A glutamate sat at the very tip of the target sequence, cradled in hydrogen bonds by an antibody loop. The target was the RNA-binding protein KhpA from Helicobacter, and the binder was an antibody Fv. Every structure and binding outcome here was a prediction from a modeled interface, not a measurement.

Target sequence: MVEKFLETYVKKIVASPDKVSIRSSQGDGVRLLDVFVSVDDMGRVIGKDGRMIVSLKTFVSGCKAKDGMTYKITVHPCE

Starting design: VH: EVQLVESGGGLVQPGGSLRLSCVASGFTFSNNEMNWVRQAPGKGLEWLSYISSSGGRIYYADSVKGRFTISRDNAKNSMYLQMNSLRAEDTAVYYCVRLFTLTIDDDGWYDENSWGQGTLVTVSS VL: DIVMTQSPLSLPVTPGEPASISCRSSQSLLNGDLNLLDWYLQKPGQSPQLLIYLASNRASGVPDRFSGSGSGTDFTLKISRVEAEDVGVYYCMQLYNLYTFGQGTRLEIK

Predicted complex (target, then binder):
């Protein structure tokens, strides 16, 4: 569920939304969200003005406020 | 705790071959891109090769292109470097490295970076 | 290819004094508002450790006496007050197109 919302959000930000995927896992009380984007979109996730990083931070904080779990997003280039 | 452990170094003659291994733990290896970096004795760091999380995207430094082959086995949490046609200038400590991983949490964002302890390769005639 | 040039290559420092290390790239490392430049310290007998990422952000556990600045092609690592534990070789690394390290700056106590 969180994965689907994050996927939809990231797809709106990137230039190649068809290459976006999310893998989730959980360990040590932390929910891990591994976000895969195109190589070219890695620069967009880092952000020209940092807005994508700020948006992802806000997303993580919102998820924690809603369900009390700690979330961590890690961004990777897709294949 | 993240650990990267290199092995397979040793003494080899010019023109010979070696295969280095790196075993990873403490993170989801199959989701992470990986790199090899080397350091000749008394010299600086040199990036050698990159491999994407699935192995589908691979890059090499010009100094090793055509002679070295990076690979990975995600089921074994392992990365490899096959080194062929070795030369004296390949003598170095070889590091298994996670060089850049953008991570965001509720405190901010940061670059997760991990280095192994290295394995020594000596190429001597 | 992006060439990374550090100066000085050797930096003897008296304990308690400031130190400054310069790193220059052959092309701009700016991607949007972020400079794709990291700094590493390799202490004697150890693997390199990340000090500063993306030009100005201190890595976890790095003392606040370390700071990074600069933009585009010219970057500086500063240590406000050098301590004995700061001895080692400092490297800048570009991450704009794959990875390239500078030659290193050896910081020593004189």
């Amino acid at each position: 569920m969180v994965e689907k919302f994050l996927e939809t959000y990231v797809k709106k930000i990137v230039a190649s939304p068809d290459k976006v995927s999310i893998r989730s896992s959980q360990g040590d009380g932390v929910r891990l969200l591994d976000v895969f984007v195109s190589v070219d979109d890695m620069g967009r996730v880092i952000g020209k003005d940092g807005r994508m990083i700020v948006s992802l931070k806000t997303f993580v904080s919102g998820c924690k406020a809603k369900d009390g779990m700690t979330y961590k997003i890690t961004v990777h280039p897709c294949e | 705790e993240v650990q990267l452990v290199e092995s397979g170094g040793g003494l080899v003659q010019p023109g010979g071959s070696l295969r280095l291994s790196c075993v990873a733990s403490g993170f989801t290896f199959s989701n992470n891109e990986m790199n090899w970096v080397r350091q000749a004795p008394g010299k600086g760091l040199e990036w050698l090769s990159y491999i994407s999380s699935s192995g589908g995207r691979i890059y090499y430094a010009d100094s090793v292109k055509g002679r070295f082959t990076i690979s990975r086995d995600n089921a074994k949490n392992s990365m490899y470097l096959q080194m062929n046609s070795l030369r004296a200038e390949d003598t170095a400590v070889y590091y298994c490295v996670r060089l850049f991983t953008l991570t965001i949490d509720d405190d901010g964002w940061y670059d997760e970076n991990s280095w192994g302890q290295g394995t020594l390769v000596t190429v001597s005639s | 290819d992006i060439v990374m040039t550090q100066s000085p290559l050797s930096l003897p420092v008296t304990p308690g004094e400031p130190a400054s290390i310069s790193c220059r790239s052959s092309q701009s490392l700016l991607n949007g508002d972020l400079n794709l430049l990291d700094w590493y310290l390799q202490k004697p007998g150890q693997s390199p450790q990340l000090l500063i990422y993306l030009a100005s952000n201190r890595a976890s556990g790095v003392p606040d006496r370390f700071s990074g600045s600069g933009s585009g092609t010219d970057f500086t690592l500063k240590i406000s007050r050098v301590e004995a534990e700061d001895v080692g070789v400092y490297y800048c690394m570009q991450l704009y197109n794959l990875y390239t390290f500078g030659q290193g700056t050896r910081l020593e106590i004189k």

Numbering runs sequentially along each chain. Antibody residues are marked heavy or light, and unmarked residues belong to the target.

That glutamate, E79, was held by CDR-H2. CDR-H3 paired with a target strand through the backbones of I73 and V75, and laid hydrophobic side chains against the helical residues I46 and I53. CDR-L1 met the loop after I46.

The first mutant, heavy R57A with heavy L102Y, was predicted to bind far more weakly than the start. The arginine had hydrogen-bonded to the backbone of C78 and E79, while the CDR-H3 leucine had rested against I46 and V75. The mutant could not be placed reliably, leaving no new contacts to explain the loss.

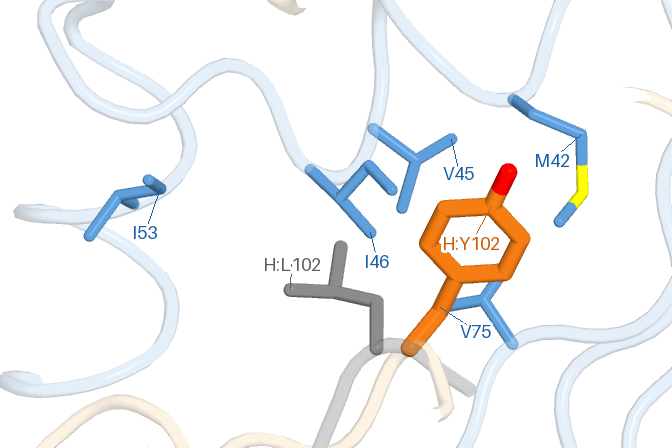
Heavy L102Y beside M42, I46, I53 and V75, with the old side chain gray, the new one orange and target residues blue. In every panel, a dashed line is a polar contact in that particular model; the discussion ignores those that don't recur across predictions.

Heavy S54R with heavy F100N left predicted binding about the same. The arginine kept a backbone hydrogen bond to E79 but gave up the serine's side-chain bond and approached the positive R23. The asparagine lost the phenylalanine's contact with I46. New contacts elsewhere, heavy D106 with S61 and light D33 with the D49 backbone, may have compensated. Neither edit was kept.

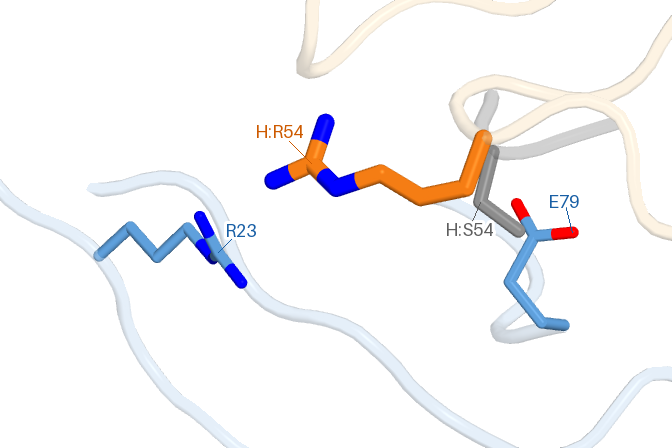
Heavy S54R near R23 and E79.

Heavy E33S with heavy R57S underperformed the start in silico. In CDR-H1, the short serine only grazed P77, where glutamate had packed. Heavy S57 still reached E79 but no longer bonded to C78, and heavy S53 let go of E79, suggesting a looser grip on the target's tail.

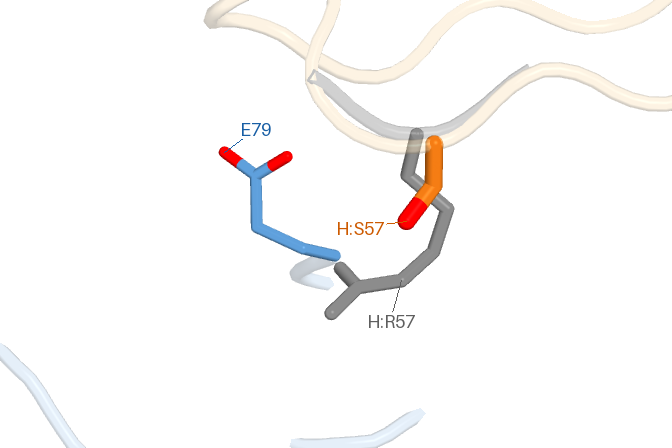
Heavy R57S at E79, with the old binder laid onto the new pose.

Predicted binding was far weaker for heavy N31Q with heavy T103H. The histidine preserved the threonine's contacts with K72 and T74. The glutamine, however, lost the asparagine's hydrogen bonds to R23, D34 and H76 and its packing against F36. One extra methylene may have been too much for that polar patch.

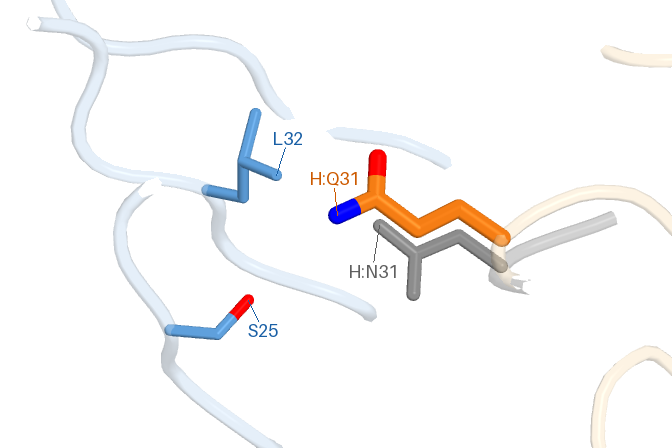
Heavy N31Q near S25 and L32, with the old binder overlaid on the new pose.

Heavy L102Y with light L34V outperformed the start in silico and became the best design so far. The tyrosine kept the backbone bond to V75 while shifting its packing from I46 and V75 to M42 and I46. The smaller valine moved from I46 to G43 and G47, glycines that allow a close approach. It may have made room for the ring, though neither edit was tested alone.

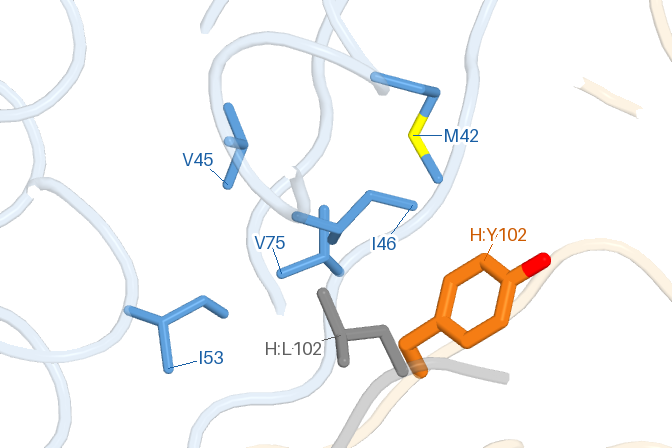
Heavy L102Y among M42, V45, I46, I53 and V75.

By the model, heavy Y102F with heavy G108Y was much less likely to bind than that new design. Without its hydroxyl, the ring left M42 for I53 and V75 while staying on I46. Heavy Y108 merely brushed K57, as the glycine had. Losing either the M42 contact or the glycine's flexibility could have been responsible.

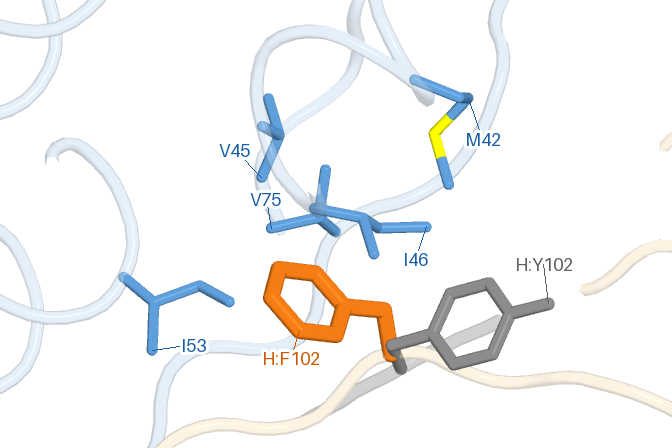
Heavy Y102F with M42, I46, I53 and V75.

Pairing heavy Y102F with heavy G108M also made predicted binding far weaker. The mutant lacked both the tyrosine that had lain across M42 and I46 and the CDR-H3 glycine near K57. No dependable pose emerged, so the cause stayed unclear.

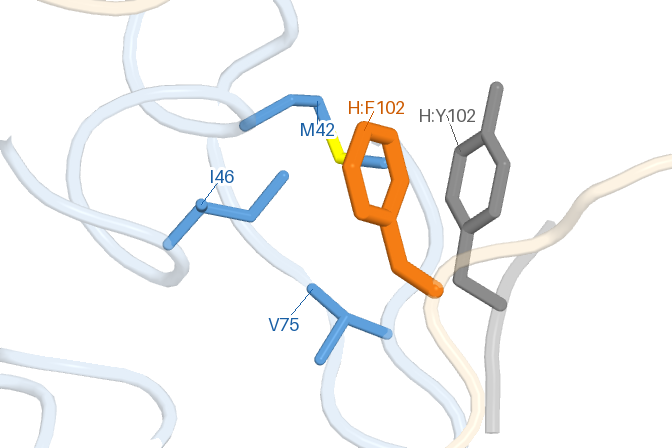
Heavy Y102F beside M42, I46 and V75.

Heavy N31T with heavy I104Q underperformed severely in silico. The asparagine had bonded to R23 and D34, and the isoleucine had nestled among I53, L56, K57 and I73. A polar amide plausibly suited that largely greasy pocket poorly, but the mutant's placement was too uncertain to tell.

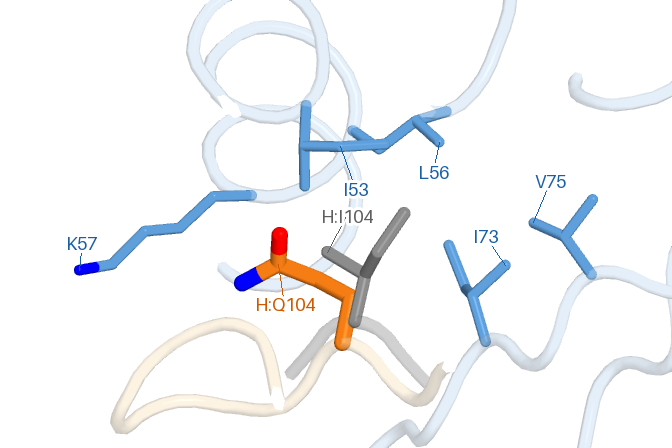
Heavy I104Q with I53, L56, K57, I73 and V75.

Heavy I104V with light D33K was predicted to bind more weakly. Valine, one carbon smaller, retained L56, K57 and the backbone bond to I73, but stopped packing against I53 and I73. The lysine removed a negative charge close to D49, yet hardly touched that residue. Any electrostatic relief apparently fell short of the lost packing.

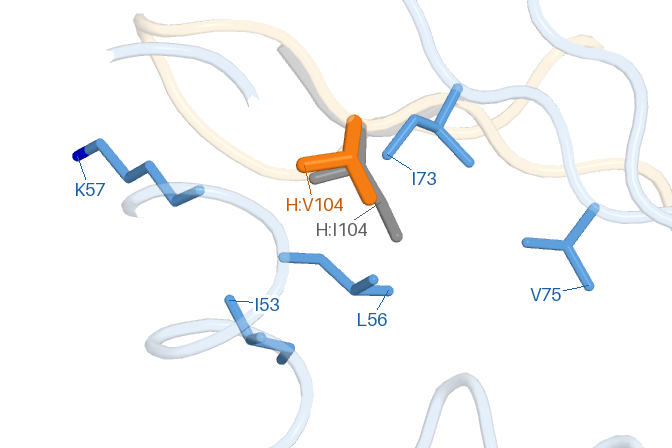
Heavy I104V among I53, L56, K57 and I73.

Predicted binding fell sharply with heavy S53E and heavy Y102L. The glutamate leaned on F36, which serine had only skimmed, but put a negative charge in the loop holding E79. The restored leucine touched I46, I53 and V75 and missed M42. Either change could have hurt.

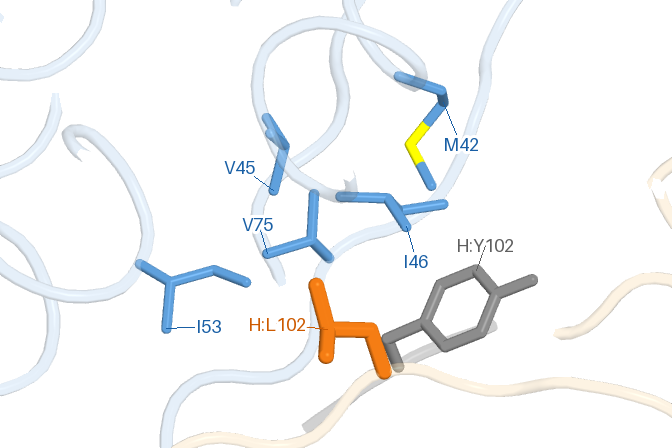
Heavy Y102L near M42, I46, I53 and V75.

Heavy E33S with heavy T101F was far less likely to bind, by the model. Serine again gave up most of the contact with P77, and the phenylalanine settled against T74, whereas threonine had met H76. Together they seemed to loosen the hold on the end of that strand.

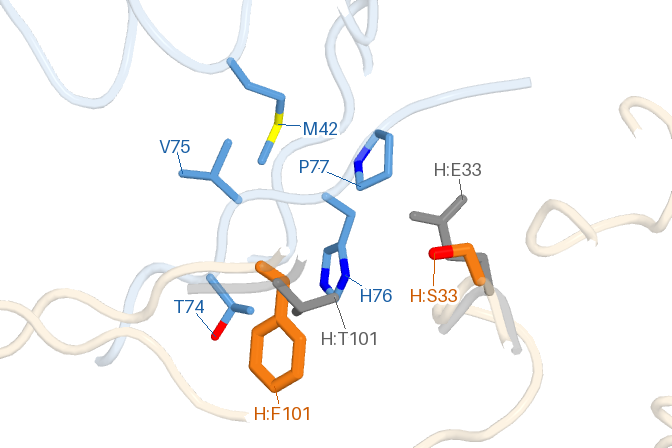
Heavy T101F and heavy E33S with M42, T74, H76 and P77.

Heavy S54R with light L36F was predicted to bind more tightly, and both edits joined the best design so far. Neither position had been in steady contact in the parent design. Now the arginine lay against E79 and bonded to it through its backbone, while heavy S53 and heavy G56 regained their bonds there. The CDR-L1 phenylalanine reached M42 and G43, a nonpolar surface suited to a flat ring. Both could have contributed.

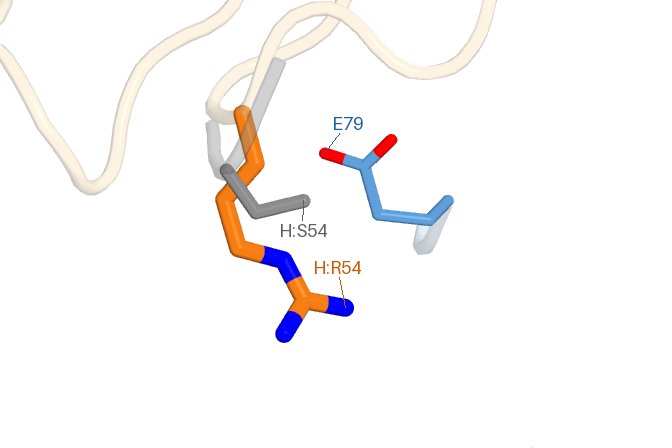
Heavy S54R beside E79.

Against this design, heavy S53P with heavy D106F underperformed badly in silico. Proline has neither a hydroxyl nor a backbone NH, and the serine's hydrogen bonds to E79 disappeared. The phenylalanine packed against T70, which aspartate had scarcely reached, but it also removed a negative charge near K57. The lost polar interactions probably outweighed the new packing.

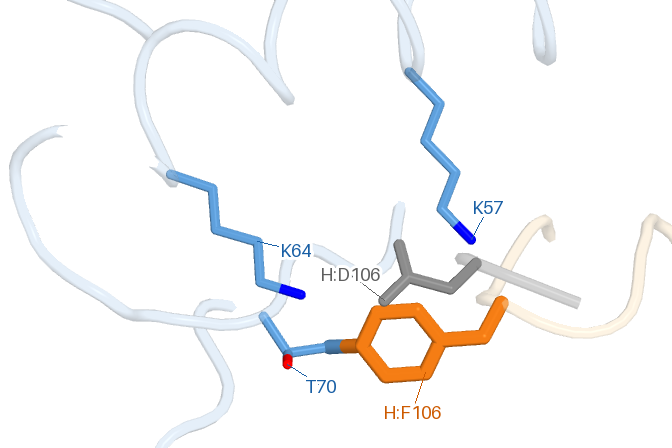
Heavy D106F near K57, K64 and T70.

Heavy F100N with heavy W109N gave much weaker predicted binding. The phenylalanine had covered V39, M42 and P77, where its replacement made only glancing contact. The tryptophan had spanned I46, G50 and I53, and asparagine there retained only I53. Small polar side chains appeared unable to cover this broad hydrophobic face.

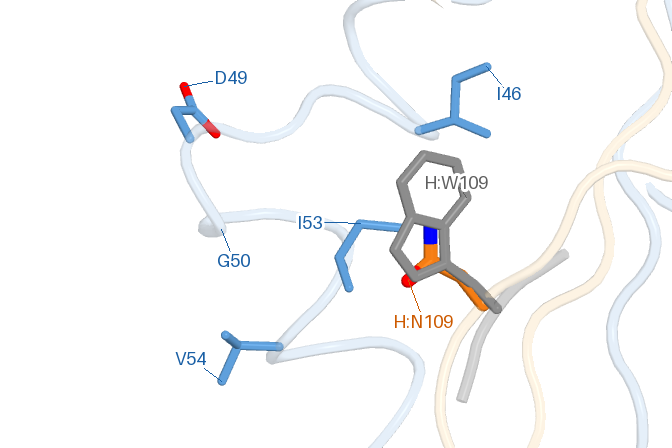
Heavy W109N with I46, D49, G50, I53 and V54.

Predicted binding was stronger with heavy G108H and light G32A, and both were carried forward. The histidine, like the glycine before it, made no lasting contact. The alanine's methyl group met G43 and R44, where glycine had offered no steady packing. That was the visible gain, although an effect of histidine on the loop's shape could not be excluded.

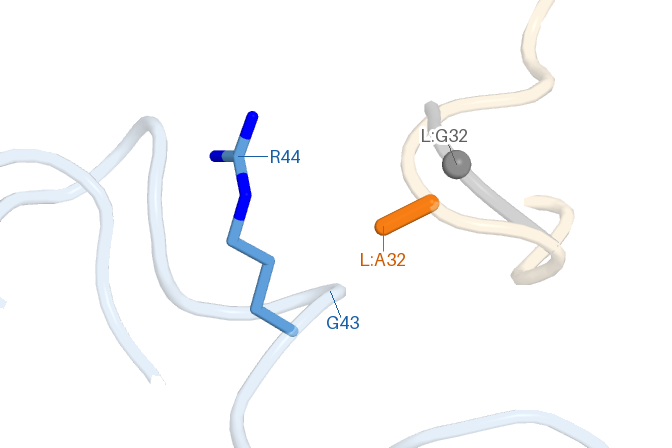
Light G32A beside G43 and R44.

Heavy R54Y with heavy Y102F was predicted to bind far more weakly than the best design so far. Heavy Y54 packed against R23 and abandoned the arginine's contacts with E79. Heavy F102 kept the tyrosine's contacts this time, but nearby heavy F100 slipped off V39 and M42. The loss could have come from either region.

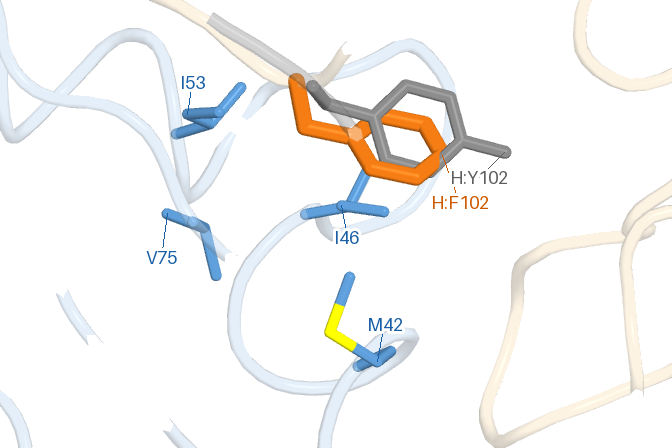
Heavy Y102F among M42, I46, I53 and V75.

The overall best design carried heavy S54R, heavy L102Y and heavy G108H, together with light G32A, light L34V and light L36F. It far outperformed the start in silico, and its interface was modeled with confidence.

Final design: VH: EVQLVESGGGLVQPGGSLRLSCVASGFTFSNNEMNWVRQAPGKGLEWLSYISSRGGRIYYADSVKGRFTISRDNAKNSMYLQMNSLRAEDTAVYYCVRLFTYTIDDDHWYDENSWGQGTLVTVSS VL: DIVMTQSPLSLPVTPGEPASISCRSSQSLLNADVNFLDWYLQKPGQSPQLLIYLASNRASGVPDRFSGSGSGTDFTLKISRVEAEDVGVYYCMQLYNLYTFGQGTRLEIK

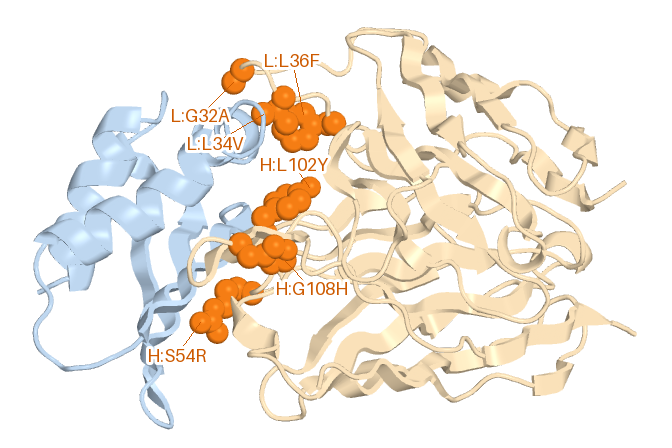
The whole final complex, with the target pale blue, the binder pale orange and side chains that differ from the start as orange spheres.

The predictions favored a CDR-H3 that paired with the backbone of I73 and V75 while covering the neighboring helices with large side chains. That meant heavy F100 and heavy Y102 around M42, heavy I104 against I53 and I73, and heavy W109 across I46 and I53. Around G43, they favored nonpolar CDR-L1 residues: compact at light 32 and light 34, aromatic at light 36.

At the polar edge, the preferred designs kept heavy N31 on R23 and D34, and heavy E33 against P77. They surrounded E79 with hydrogen-bond donors, with serines at heavy 52 and heavy 53 and arginines at heavy 54 and heavy 57.

Because the edits came in pairs, each single-position preference remained an inference. With that caution, the predictions argued against shrinking the CDR-H3 hydrophobic residues or swapping them for amides, replacing heavy Y102, heavy N31 or heavy R57, and putting proline or glutamate at heavy 53, in the loop that cradled E79.